# Side-chain swaps in a minibinder against a Bacteroidota DUF4847 domain-containing protein

Target, DUF4847 domain-containing protein: MRKKLIVLLLFAFMLNSCNDTATEITYRYDNTVIKRVDKRDRTTFYYNRIDSDSPKIWVEYSGINDGFSGYLRFEGNGKVSILSGDGYFQSSNIDTSKFKYKRILAHQRPDLGENVCFIQLATKYEQEKNLNTGTRIKVNYKDTKD

Starting binder: MRERIREMYDEVFEYVDENPELFPPNMEVHLKPFFNRRGELEYEFYIYDPGKGWIEFPPFRDLESFKEAVRRRLRR

All structures and binding changes described here are computed predictions, and none has been checked by measurement.

## The binder's strands and the preceding loop

Carrying K32R and Y46H, the binder is predicted to interact with the target more weakly than the starting design, which remains the current lead. On strand 1, K32 only grazes target D86, whereas R32 rests against it and hydrogen-bonds to target N65. On strand 2, however, the shorter H46 loses the hydrogen bond from Y46 to target D86, which may outweigh that addition.

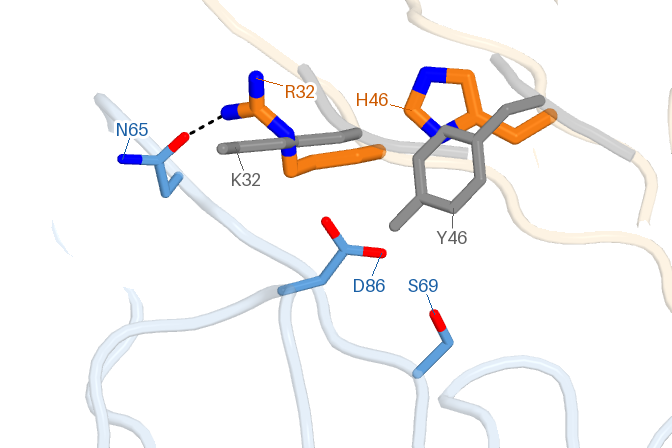
K32R and Y46H near target N65, S69 and D86, with old side chains gray, new ones orange and target residues blue. Each close-up shows one of several predicted models, with close polar atoms joined by dashes; the text counts only contacts that most of the models share.

The N26D and M27Y swaps are predicted to help binding, and this variant becomes the current lead. Both lie in the loop before strand 1. D26 gains a backbone hydrogen bond to target K129, and Y27 keeps the backbone bonds that M27 makes to target Y125 and K129. An acidic residue may suit the nearby lysine, although neither swap is tested alone.

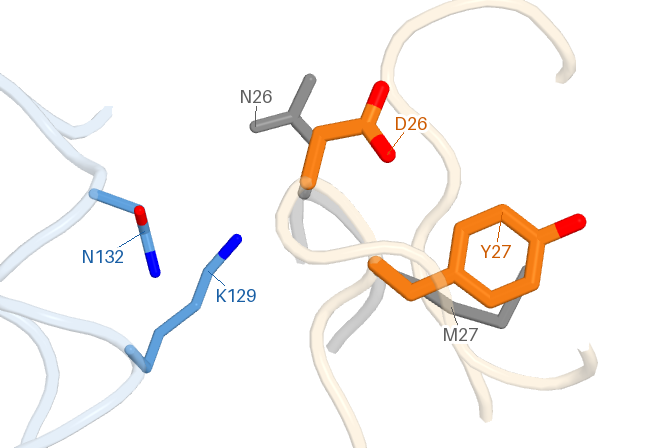
N26D and M27Y beside target K129 and N132.

## Helix 1 and the binder's sheet

With F13Q and Y48L, the modelled interface is far worse than the current lead's, and no reliable binding mode emerges. In the lead, F13 on helix 1 lies against target Q120, A122 and Y125, while Y48 on strand 2 lies against target R109. Both swaps remove flat rings that probably fit these surfaces well.

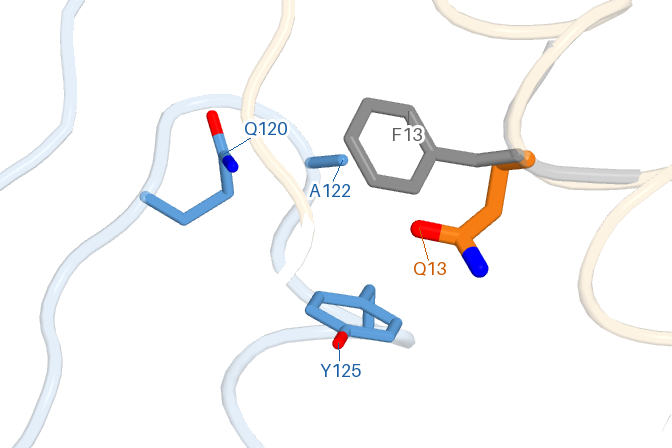
F13Q, overlaid on the earlier pose, with target Q120, A122 and Y125.

The I5F and E28R variant is expected to lose much of its affinity, and its position on the target is uncertain. Binder E28, on strand 1, forms a salt bridge with target R109 and a hydrogen bond with target Y71, so arginine would replace attraction with likely repulsion. Phenylalanine also adds bulk where helix residue I5 meets target D66.

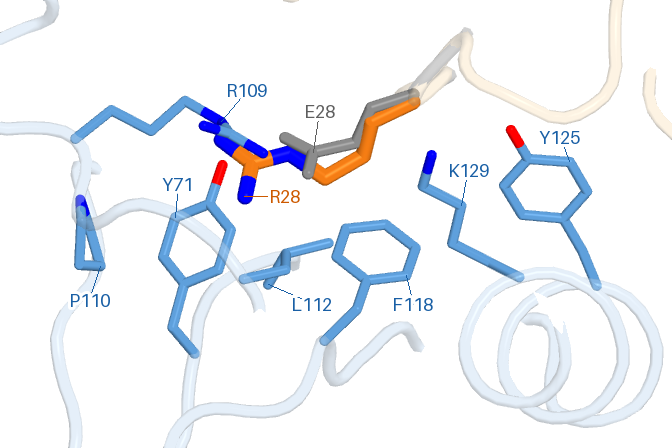
E28R, overlaid on the earlier pose, among target Y71, R109, F118 and K129.

For R6H and F13Y, the predicted outcome against the current lead is a large loss, with no dependable placement. On helix 1, R6 hydrogen-bonds to the backbone of target R40 and touches target L121, contacts that histidine may be too short to keep. Y13 adds a hydroxyl where the binder meets target Q120, A122 and Y125. The two effects cannot be separated.

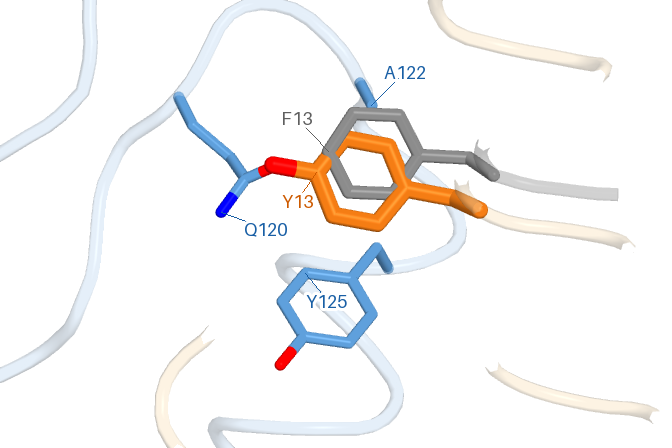
F13Y beside target Q120, A122 and Y125.

Carrying F35Q and Y48H, the binder forms a stronger modelled interaction than the current lead and takes its place. On strand 1, Q35 keeps the contact with target I64 but gives up the one F35 makes with target G63. H48, still a flat ring, stays against target R109. These contacts do not explain the gain.

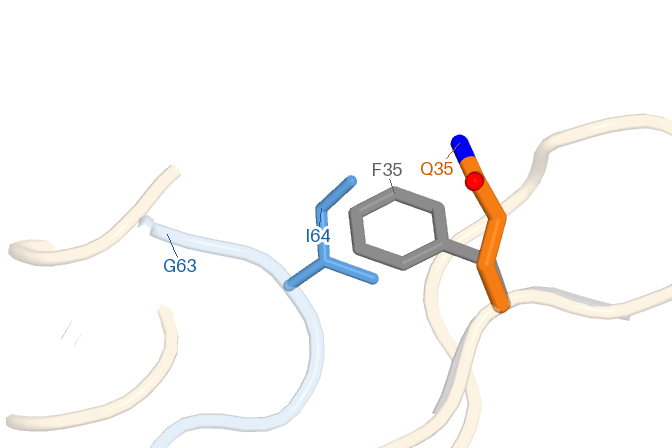
F35Q beside target G63 and I64.

The I5Y and K32Y swaps are predicted to hurt binding badly. Y32 broadens the contact with target D86 to include S69 and G85, while Y5 leaves target D66 for S62. Binder R2 loses its hydrogen bond to the backbone of target Y61, and binder D26 loses its bond to target K129. The larger rings may shift the binder, at a cost that new contacts do not repay.

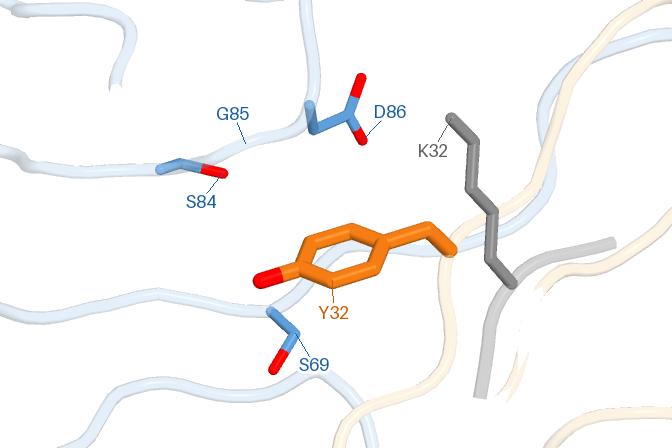
K32Y near target S69, S84, G85 and D86.

## Along strand 1

With L31Q and F34W, the computed interface is far worse than the current lead's, and the binder has no well-defined position. The original side chains have little contact with the target: L31 skims target Q120, and F34 skims target I64 and N65. Lost contacts therefore explain little, and the swaps may instead disturb the binder's own packing.

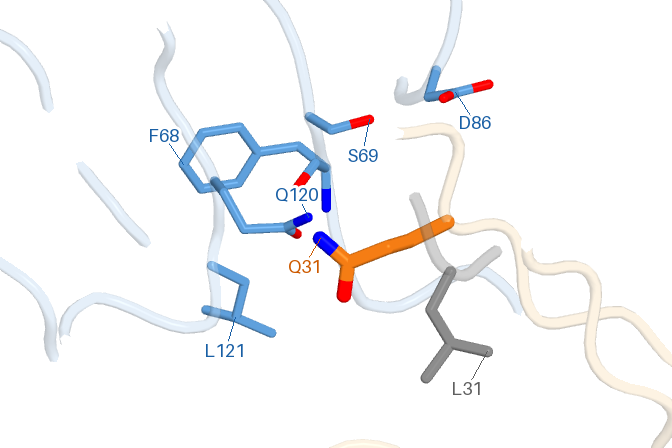
L31Q, overlaid on the earlier pose, near target F68, S69, Q120 and L121.

The E28Y and P33K variant is predicted to lose affinity heavily and yields no credible complex. Tyrosine cannot reproduce the salt bridge from binder E28 to target R109, so, as with arginine, the missing negative charge is a plausible cause. Lysine might complement target D66, but it replaces the rigid proline that sits against that residue.

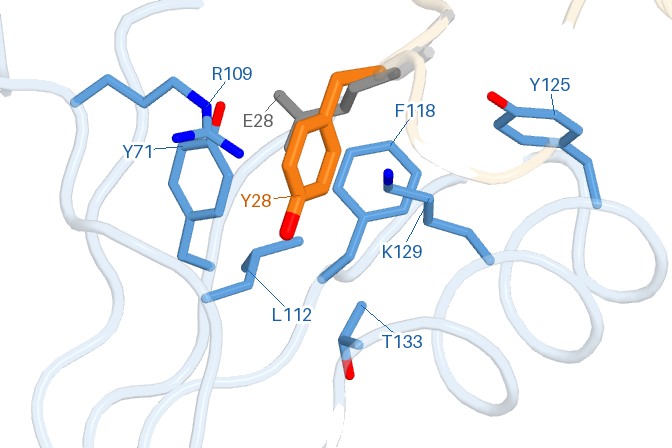
E28Y, overlaid on the earlier pose, among target Y71, R109, F118 and K129.

## Helix 1 and strand 2

For R4E and H48Y, the predicted outcome is a gain, and this variant becomes the current lead. Helix position 4 makes no lasting target contact with either side chain, and the restored Y48 lies against target R109 as histidine does. Binder M1 now forms a backbone-to-backbone hydrogen bond with target R40 and touches target Y61 and D66, while binder R2 releases Y61. The benefit may come indirectly from this resettled N-terminus.

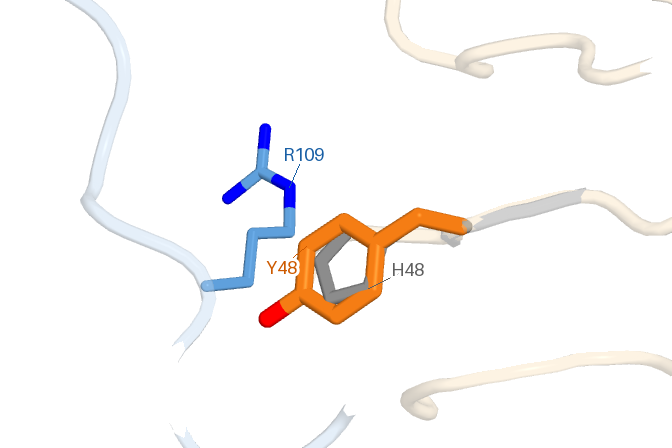
H48Y beside target R109.

Carrying F13Y and Y46W, the binder is expected to interact more weakly than the current lead. Y13 keeps the phenylalanine's contacts and adds a hydrogen bond to target Q120, so tyrosine can fit here in this background. W46, like H46 earlier, loses the bond to target D86. The salt bridge from binder D17 to target K124 and the backbone bond from binder D26 to target K129 also disappear, and together these losses may explain the decline.

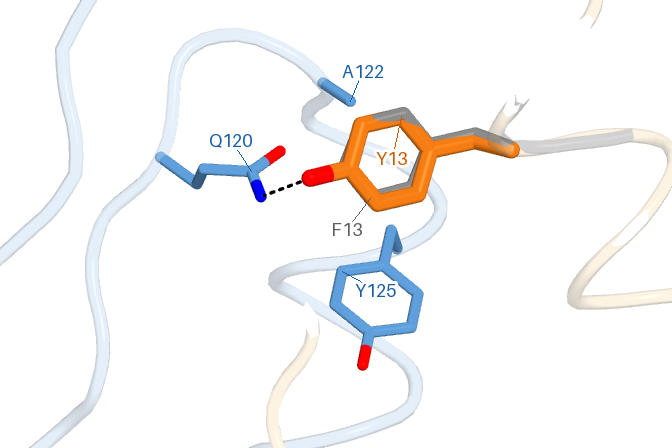
F13Y with target Q120, A122 and Y125, the old binder overlaid on the new pose.

## Strand 1 and its surroundings

The Y9T and H30V swaps are predicted to hurt binding severely, leaving the binding mode unresolved. On helix 1, Y9 covers target L121. On strand 1, H30 hydrogen-bonds to target S69 and lies against target F118. Both replacements are small and probably leave gaps, and the valine side chain cannot hydrogen-bond.

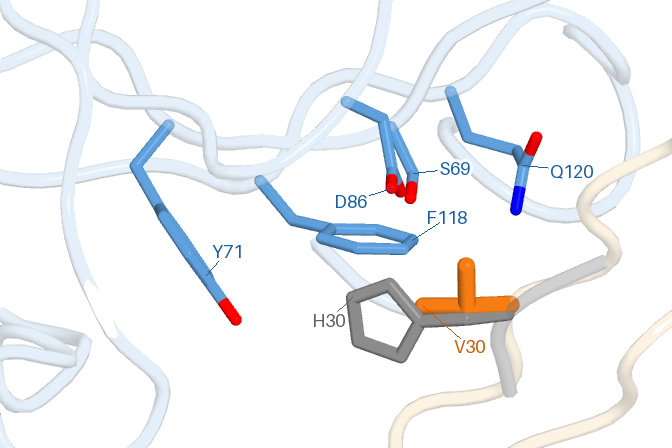
H30V, overlaid on the earlier pose, near target S69, Y71, F118 and Q120.

With H30A and L41Y, the modelled interface is far worse than the current lead's, with no trustworthy placement. Alanine removes the ring that serves target S69 and F118, while tyrosine enlarges a strand 2 residue that only brushes target I64. The loss of histidine is the more direct explanation, though it is not isolated.

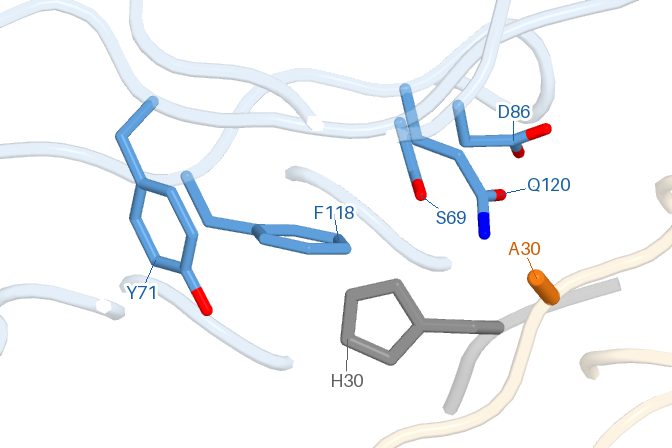
H30A near target S69, Y71, F118 and Q120.

The F13R and Q35F variant is expected to lose a great deal of affinity and finds no convincing pose. Q35F restores a residue that earlier leads accommodate beside target I64. Suspicion therefore falls on F13R, which puts a flexible, charged chain where a ring meets target Q120, A122 and Y125.

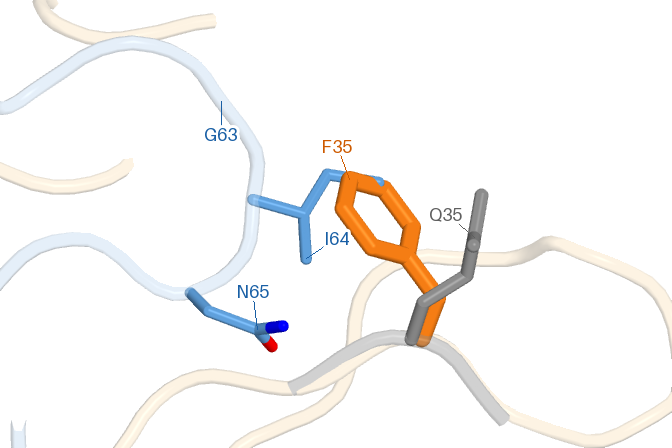
Q35F, overlaid on the earlier pose, beside target G63, I64 and N65.

For V29P and H30K, the predicted outcome is a large loss, and the complex is poorly defined. Binder V29 makes backbone hydrogen bonds with target Q120 and Y125, but proline has no amide hydrogen to donate and tends to distort strands. Lysine, although polar, lacks the compact ring that binder H30 sets against target S69 and F118.

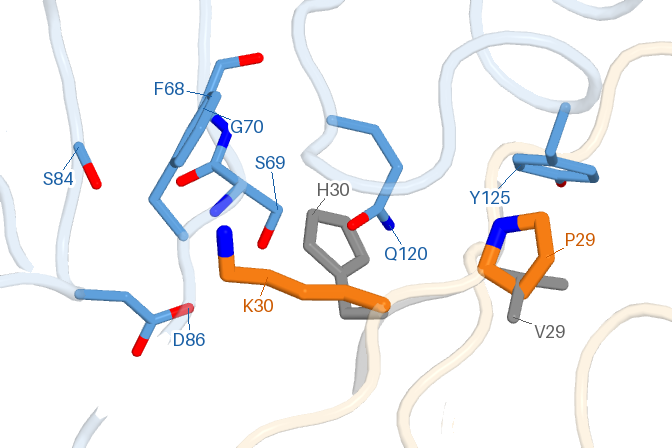
V29P and H30K, overlaid on the earlier pose, near target S69, Q120 and Y125.

## The aromatic face of helix 1

Carrying Y9W and D26Y, the binder is predicted to interact far more weakly than the current lead and cannot be placed reliably. Tryptophan may be too bulky where binder Y9 meets target L121. In the binder's loop, tyrosine removes the negative charge beside target K129 and could disturb the backbone bond to it.

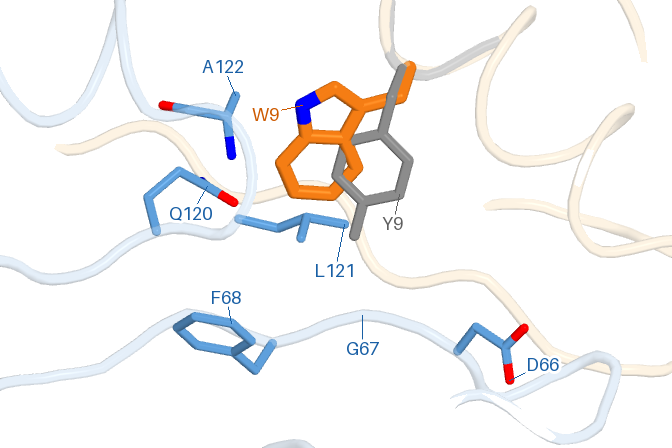
Y9W, overlaid on the earlier pose, near target D66, G67 and L121.

The F13L and Y46F swaps are predicted to hurt binding greatly, again without a settled pose. F46 lacks the hydroxyl that bonds to target D86, but earlier variants lose that bond and still dock. This points tentatively to L13, which is hydrophobic but offers no flat ring to target Q120, A122 and Y125.

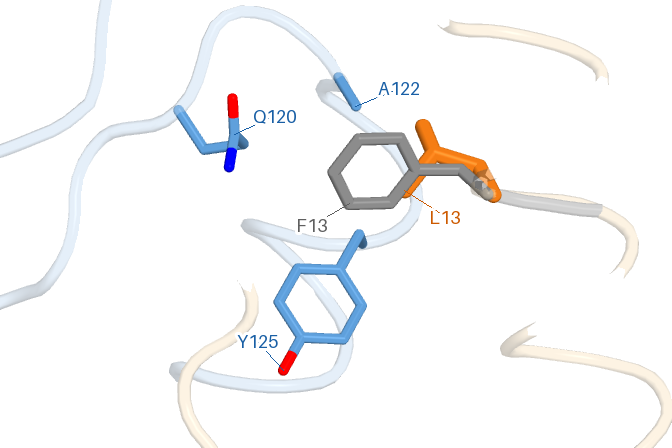
F13L, overlaid on the earlier pose, with target Q120, A122 and Y125.

## The whole interface

The best design is the lead obtained with R4E and H48Y. It differs from the start by R4E, N26D, M27Y and F35Q, and is predicted to bind far better, with a confidently modelled interface.

Final binder: MREEIREMYDEVFEYVDENPELFPPDYEVHLKPFQNRRGELEYEFYIYDPGKGWIEFPPFRDLESFKEAVRRRLRR

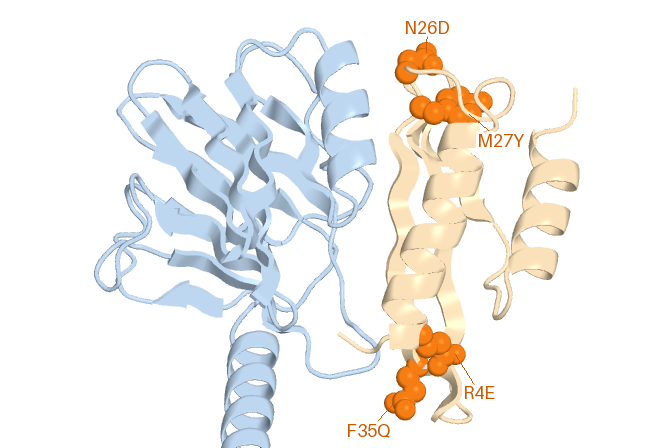
The final complex, with the target pale blue, the binder pale orange and side chains that differ from the start as orange spheres.

Because every variant pairs two swaps, preferences at single positions remain inferences. On the binder's helix, the predictions favor phenylalanine at 13 against target Q120, A122 and Y125, tyrosine at 9 against target L121, and isoleucine at 5 beside target D66. In the binder's loop, they favor D26 and Y27, whose backbones engage target K129.

On the binder's strands, they favor an acid at 28 for target R109, an intact V29 backbone for target Q120 and Y125, and histidine at 30 for target S69 and F118. They also favor a tyrosine hydroxyl at 46 for target D86 and a flat ring, tyrosine or histidine, at 48 against target R109. Binder position 35 accepts polar glutamine beside target I64.

The predictions disfavor non-aromatic residues at binder position 13, removing the charge at 28, proline at 29, replacing H30 or Y46, and larger rings at 5 or 9. They also give little reason to add a local contact when established hydrogen bonds or salt bridges are lost elsewhere.